Researcher: The binder covers a largely helical surface of a Salmonella DeoR family transcriptional regulator, where nonpolar side chains lie among charged ones.

The target sequence is MADYLTTTSIIHRATTRLLQHVDNLVARAARIDLFLYKSGRLSRLSGRQVTLLNITLAEPGKKYSTAGVAEALGVSDNTARNDLRTLARENLLTEISENDLKTVFKVSWDLN

The starting design, a 74-residue minibinder, is MSEDKEIRIAVRIARLYKKYVRKFLSKLDELSDSFRENKGMSASDYYAKARAIAKELVKEFREELVEIIEEELA

How do they fit together?

Modeller: Binder helix 1 lies against the target around H21, T51 and E71, while helix 2 follows a mostly nonpolar stripe from target T7 to A29. Every structure and outcome here comes from computation, and no affinity is measured. Each round alters the working design, meaning the best binder so far.

Researcher: We begin with I69L in helix 2, where the isoleucine rests against target T7 and I11. Which is predicted to bind more strongly, the variant or the working design?

Modeller: The working design, so I69 stays. Leucine reaches the same two residues, and the contacts don't explain the drop. Its different branching may fit less comfortably.

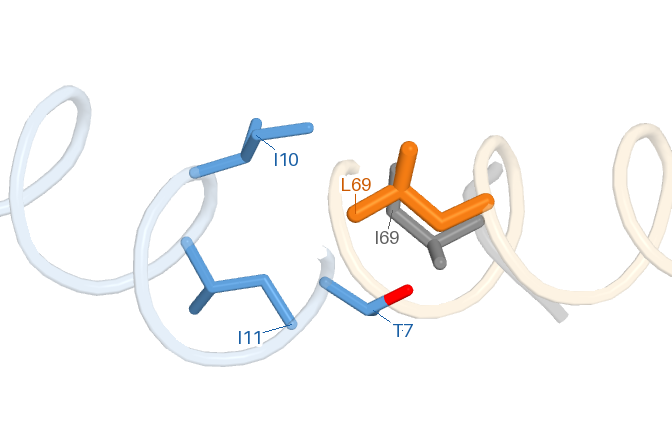
I69L near target T7, I10 and I11, with the old side chain gray, the new one orange and target residues blue. Throughout, dashed lines are the polar contacts of just the one model drawn; the text follows the consensus of the predictions, so the two can differ.

Researcher: Next, K18R comes with A54V. Binder K18 forms a salt bridge with target E71, and A54 touches target V22. Is it fair to say this variant outperforms the working design?

Modeller: No, it is predicted to underperform, and neither substitution is kept. Both new residues retain their partners, but binder R51 loses its salt bridge with target D23, and V58 loses target L18. The bulkier valine might displace helix 2, though the two effects can't be separated.

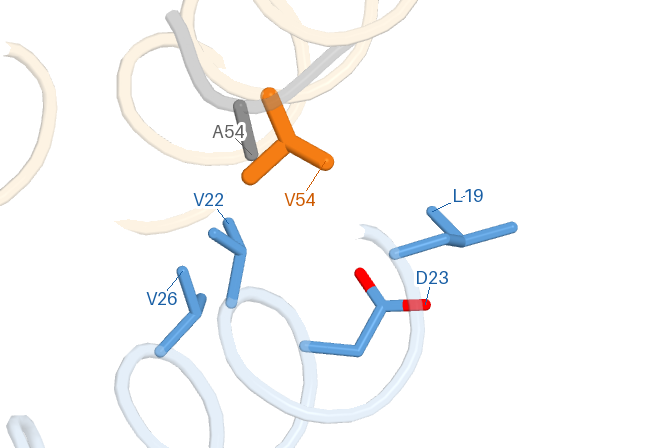
A54V near target L19, V22, D23 and V26.

Researcher: Binder L65, in helix 2, leans on target I11. Does predicted binding drop with L65N?

Modeller: Yes, it drops, so leucine stays. Asparagine still reaches I11, but a polar amide is probably a poor partner for a hydrocarbon side chain. Farther away, binder Y17 loses its hydrogen bond to target H21.

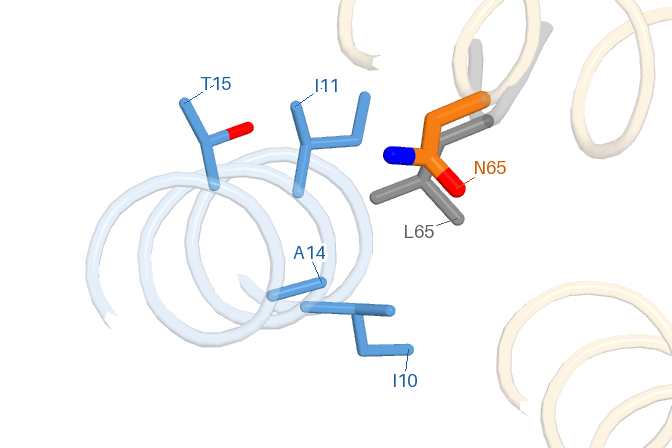
L65N near target I10, I11, A14 and T15.

Researcher: Now Y17W with V58F. Besides that hydrogen bond, Y17 contacts target R17 and L18, while V58 meets target L18 and L19. Which design is expected to bind more tightly?

Modeller: The working design, by a wide margin, and it stays. The variant has no reliable modelled placement on the target. Enlarging two side chains beside L18 may overcrowd it, but either substitution could be responsible.

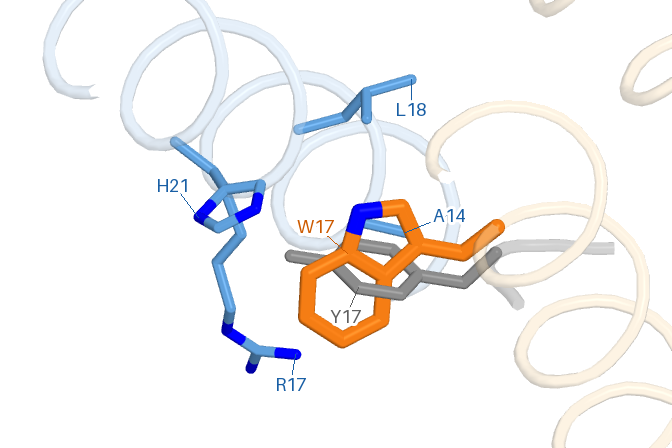
Y17W near target A14, R17, L18 and H21.

Researcher: Binder F61, in helix 2, covers target A14, T15 and L18. Does F61H enhance binding?

Modeller: No, predicted binding is essentially unaltered, and F61 stays. Histidine keeps A14 and L18 but loses T15. Meanwhile binder Y20 settles against L18, and R36 gains a hydrogen bond to the backbone of target L42. A smaller, more polar ring seems able to do much the same job.

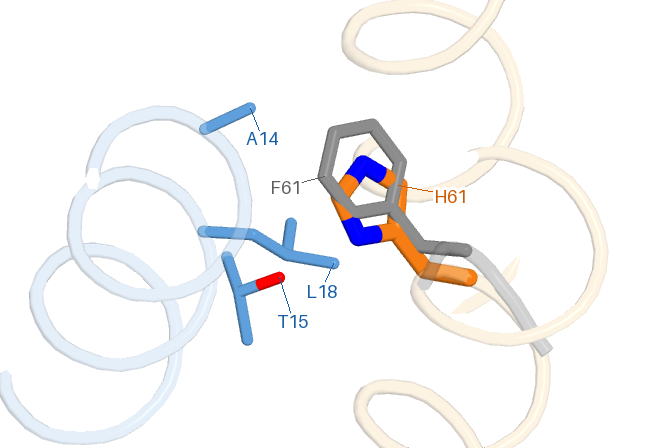
F61H near target A14, T15 and L18.

Researcher: In the working design, helix 1's Y20 only grazes target L18. Does binding rise after Y20L?

Modeller: No, the prediction falls sharply, with no dependable bound arrangement, so tyrosine stays. So faint a contact doesn't explain that loss. The ring may support the binder's own helices or its neighbouring interface residues.

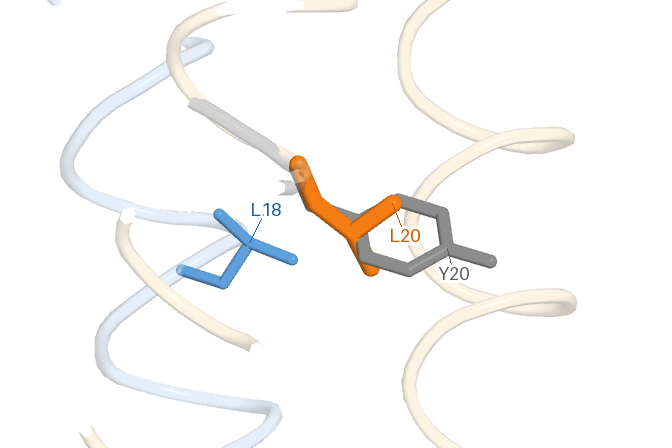
Y20L near target L18.

Researcher: Binder F35, in helix 1, lies against target D33. How does F35I rank against the working design?

Modeller: They look equivalent in the predictions, and F35 remains. Isoleucine hardly reaches D33, suggesting that the ring's contact with this charged residue contributes little.

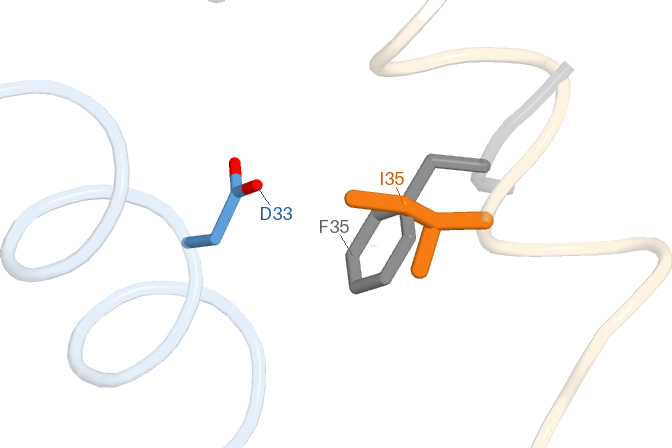
F35I near target D33.

Researcher: Y17M changes only the tyrosine that touches target R17 and L18 and hydrogen-bonds to H21. Would it outperform the working design?

Modeller: No, its predicted binding is weaker, so Y17 stays. Methionine retains only L18. It has neither a broad ring to lay against R17 nor a hydroxyl for H21, which probably accounts for the loss.

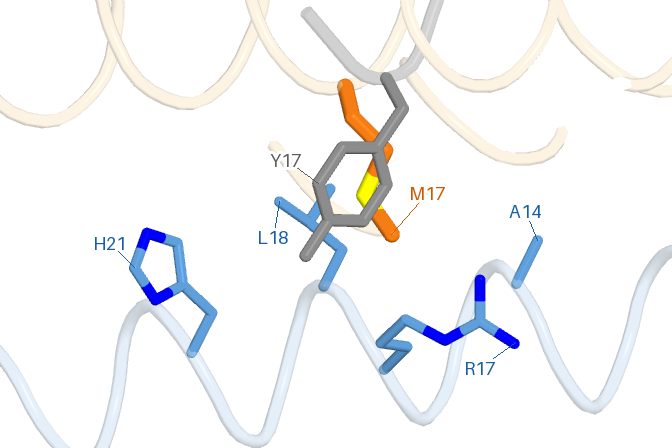
Y17M near target A14, R17, L18 and H21.

Researcher: Binder A50, in helix 2, sits against target V26. Does binding drop with A50E?

Modeller: Yes, predicted binding drops steeply, and no convincing complex emerges. Alanine stays. Glutamate probably forces both bulk and charge into a close nonpolar contact, where it would have to shed water without a compensating partner.

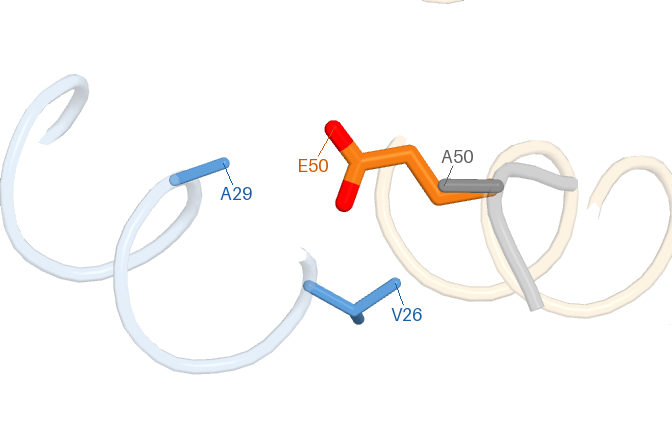
A50E near target V26 and A29.

Researcher: Binder A10, in helix 1, has no consistent contact with the target. Which binds more tightly, A10K or the working design?

Modeller: The A10K variant is predicted to, and it becomes the working design. Lysine has no consistent target contact either, so the interface offers no direct explanation. An effect on the binder's own structure or overall charge is possible.

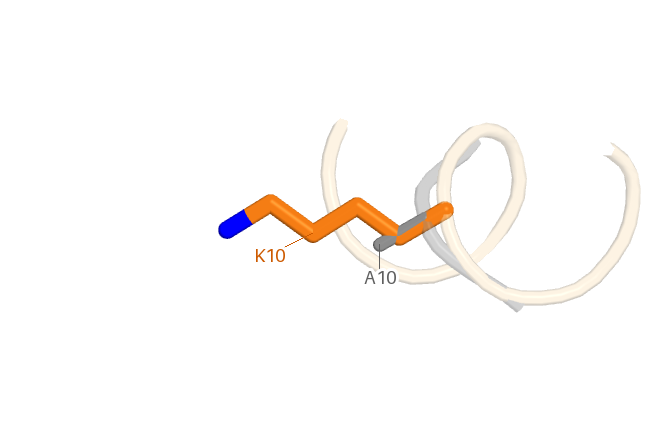
A10K, with no target residue close enough to be drawn.

Researcher: In this design, helix 1's R22 hydrogen-bonds to the backbone of target E71. Does R22I enhance binding?

Modeller: No, it reduces predicted binding, so arginine stays. Isoleucine merely brushes target E71, A72, L73 and G74. Binder Y47 gains target A30, but R36 loses target V50 and Y46 loses target A29. Arginine's reach and hydrogen-bond donors probably suit the backbone at this helix end.

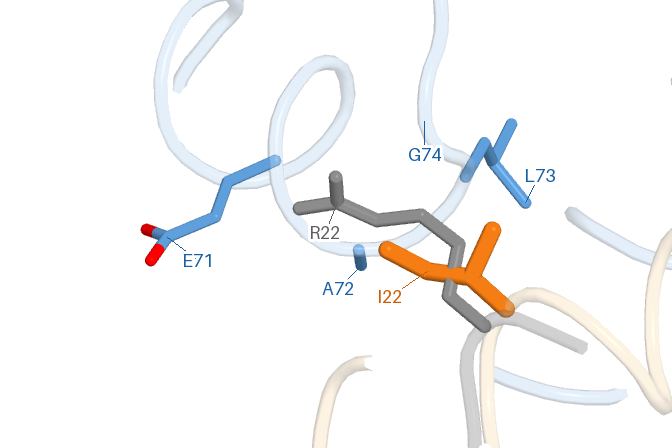
R22I near target E71, A72, L73 and G74.

Researcher: Back to binder I69, against target T7 and I11. Does binding rise after I69A?

Modeller: No, the prediction stays flat, and I69 is retained. Alanine scarcely touches either residue. Binder V66 loses target I11 and R36 loses target V50, while M1 gains target D3 and T6. Since alanine is tolerated and leucine fares worse, shape may matter more here than the amount of contact.

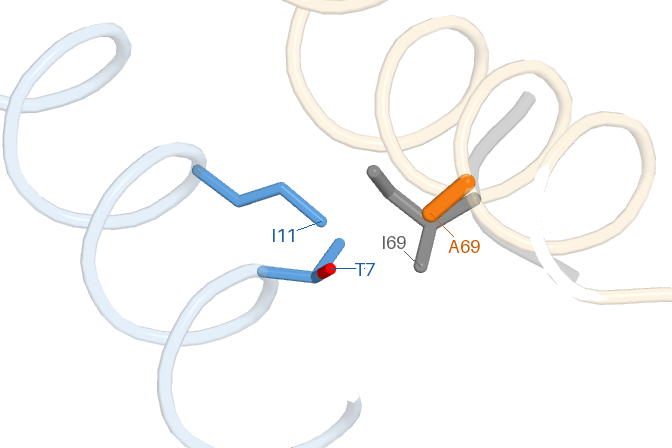
I69A near target T7 and I11.

Researcher: Helix 1's R36 makes a salt bridge with target D33, touches L42 and V50, and hydrogen-bonds to the L45 backbone. How does R36K rank against the working design?

Modeller: The variant appears far stronger in the predictions and becomes the working design. Lysine keeps L42 and the L45 hydrogen bond, giving up V50 and the salt bridge. Binder S32 now hydrogen-bonds to target D33, and R22 settles against target L73 and G74. The slimmer side chain may let helix 1 seat better, although these contacts don't fully explain so large a gain.

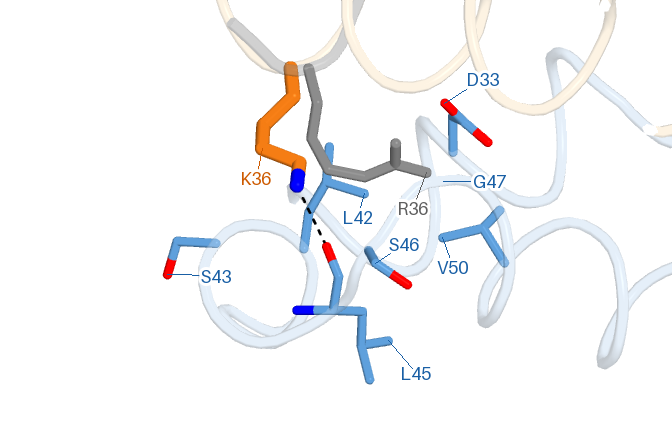
R36K near target D33, L42, S43, L45, S46, G47 and V50.

Researcher: R62H and V66I come together in helix 2. R62 contacts target I11 and T15, and V66 contacts I11. Does the pair outperform the working design?

Modeller: No, predicted performance is on par, and neither is adopted. Histidine loses I11 but stays against T15 and adds a hydrogen bond to it, while isoleucine keeps I11. Both may be harmless, or their effects may cancel.

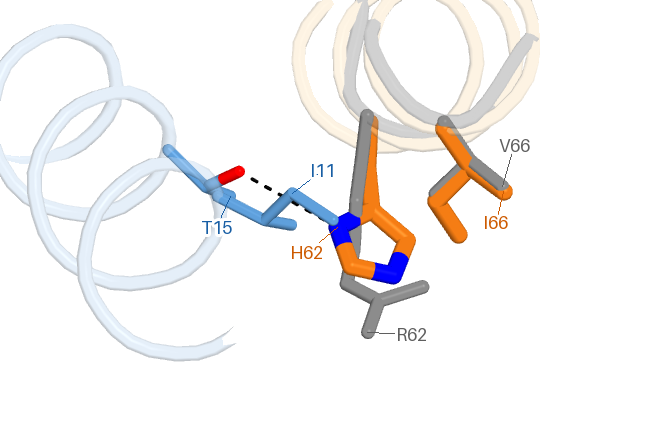
R62H and V66I near target I11 and T15.

Researcher: Now D29A with K55R. Helix 1's D29 touches target G47 and R48 and hydrogen-bonds to T51, while helix 2's K55 has no lasting target contact. Does binding drop?

Modeller: No, predicted binding climbs, and both substitutions enter the working design. Binder A29 keeps G47 and R48 and hydrogen-bonds to T51 through its backbone. R55 lies against target L19 and forms a salt bridge with D23. Alanine may spare the cost of burying a charge, and arginine may add an anchor, but neither can be credited alone.

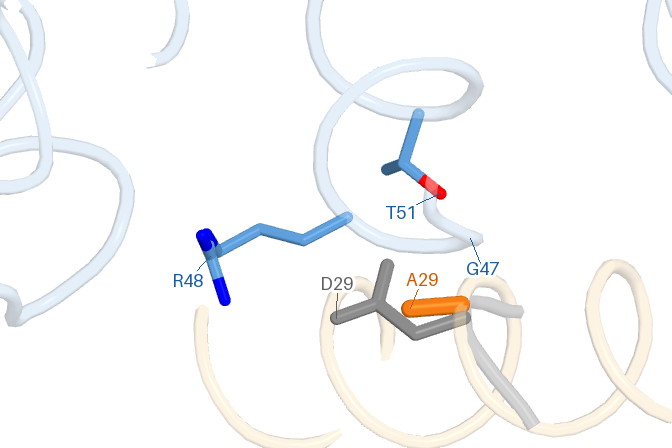
D29A near target G47, R48 and T51.

Researcher: Take Y17H with A29G. Binder Y17 contacts target R17 and L18 and hydrogen-bonds to H21 and the R17 backbone, while A29 meets target G47, R48 and T51. Which design binds more tightly?

Modeller: The working design does, in the predictions, and it stays. Histidine still hydrogen-bonds to target R17 and H21 and touches L18, but glycine only skims its three neighbours. Binder L25 loses target T51 and R62 loses target T15, though I13, Y20 and L28 gain contacts. Glycine may loosen the helix and leave a gap, but histidine could also contribute.

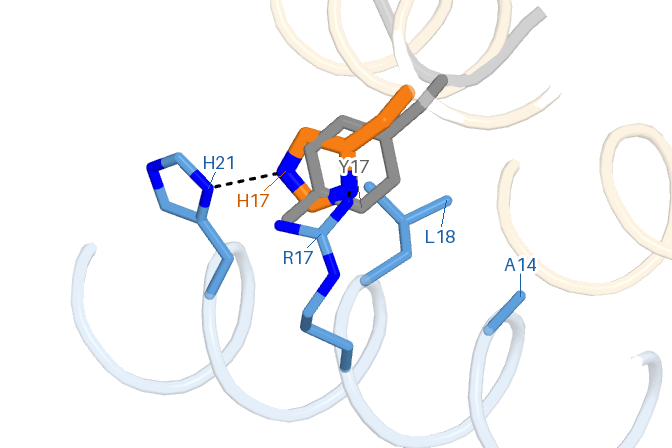
Y17H near target A14, R17, L18 and H21.

Researcher: Which design is best overall?

Modeller: The one carrying A10K, D29A, R36K and K55R. Its modelled interface is confident, and it is predicted to bind far better than the start.

Its sequence is MSEDKEIRIKVRIARLYKKYVRKFLSKLAELSDSFKENKGMSASDYYAKARAIARELVKEFREELVEIIEEELA

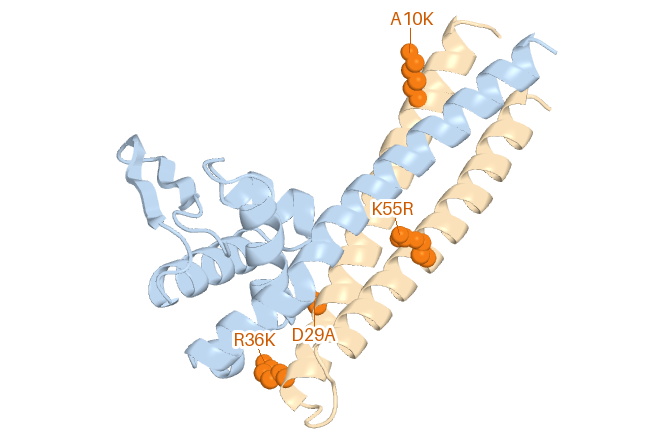
The whole final complex, with the target pale blue, the binder pale orange and side chains that differ from the start as orange spheres.

Researcher: What does this target want from a binder?

Modeller: The predictions favor nonpolar cover for the target stripe from I11 to V26, supplied by binder F24, V58, F61 and L65, with small alanines at 50 and 54. Binder V21 and L25 add packing against target H21, T51 and I55. Tyrosine is favored at 17, where it combines packing with hydrogen bonding, and at 20, despite its faint contact.

Around that core, they favor long, positive side chains: binder K18 and R22 by target E71, and lysine rather than arginine at 36, by the target L45 backbone. Alanine at 29 and arginine at 55, facing target D23, are favored as a pair, and K10 for no evident interface reason. Binder positions 35, 61 and 69 each tolerate a smaller residue, without gain.

The predictions argue against glutamate at 50, asparagine at 65, leucine at 20 or 69, methionine at 17 and isoleucine at 22. They also disfavor the pairs K18R with A54V, Y17H with A29G and, especially, the bulky Y17W with V58F beside target L18.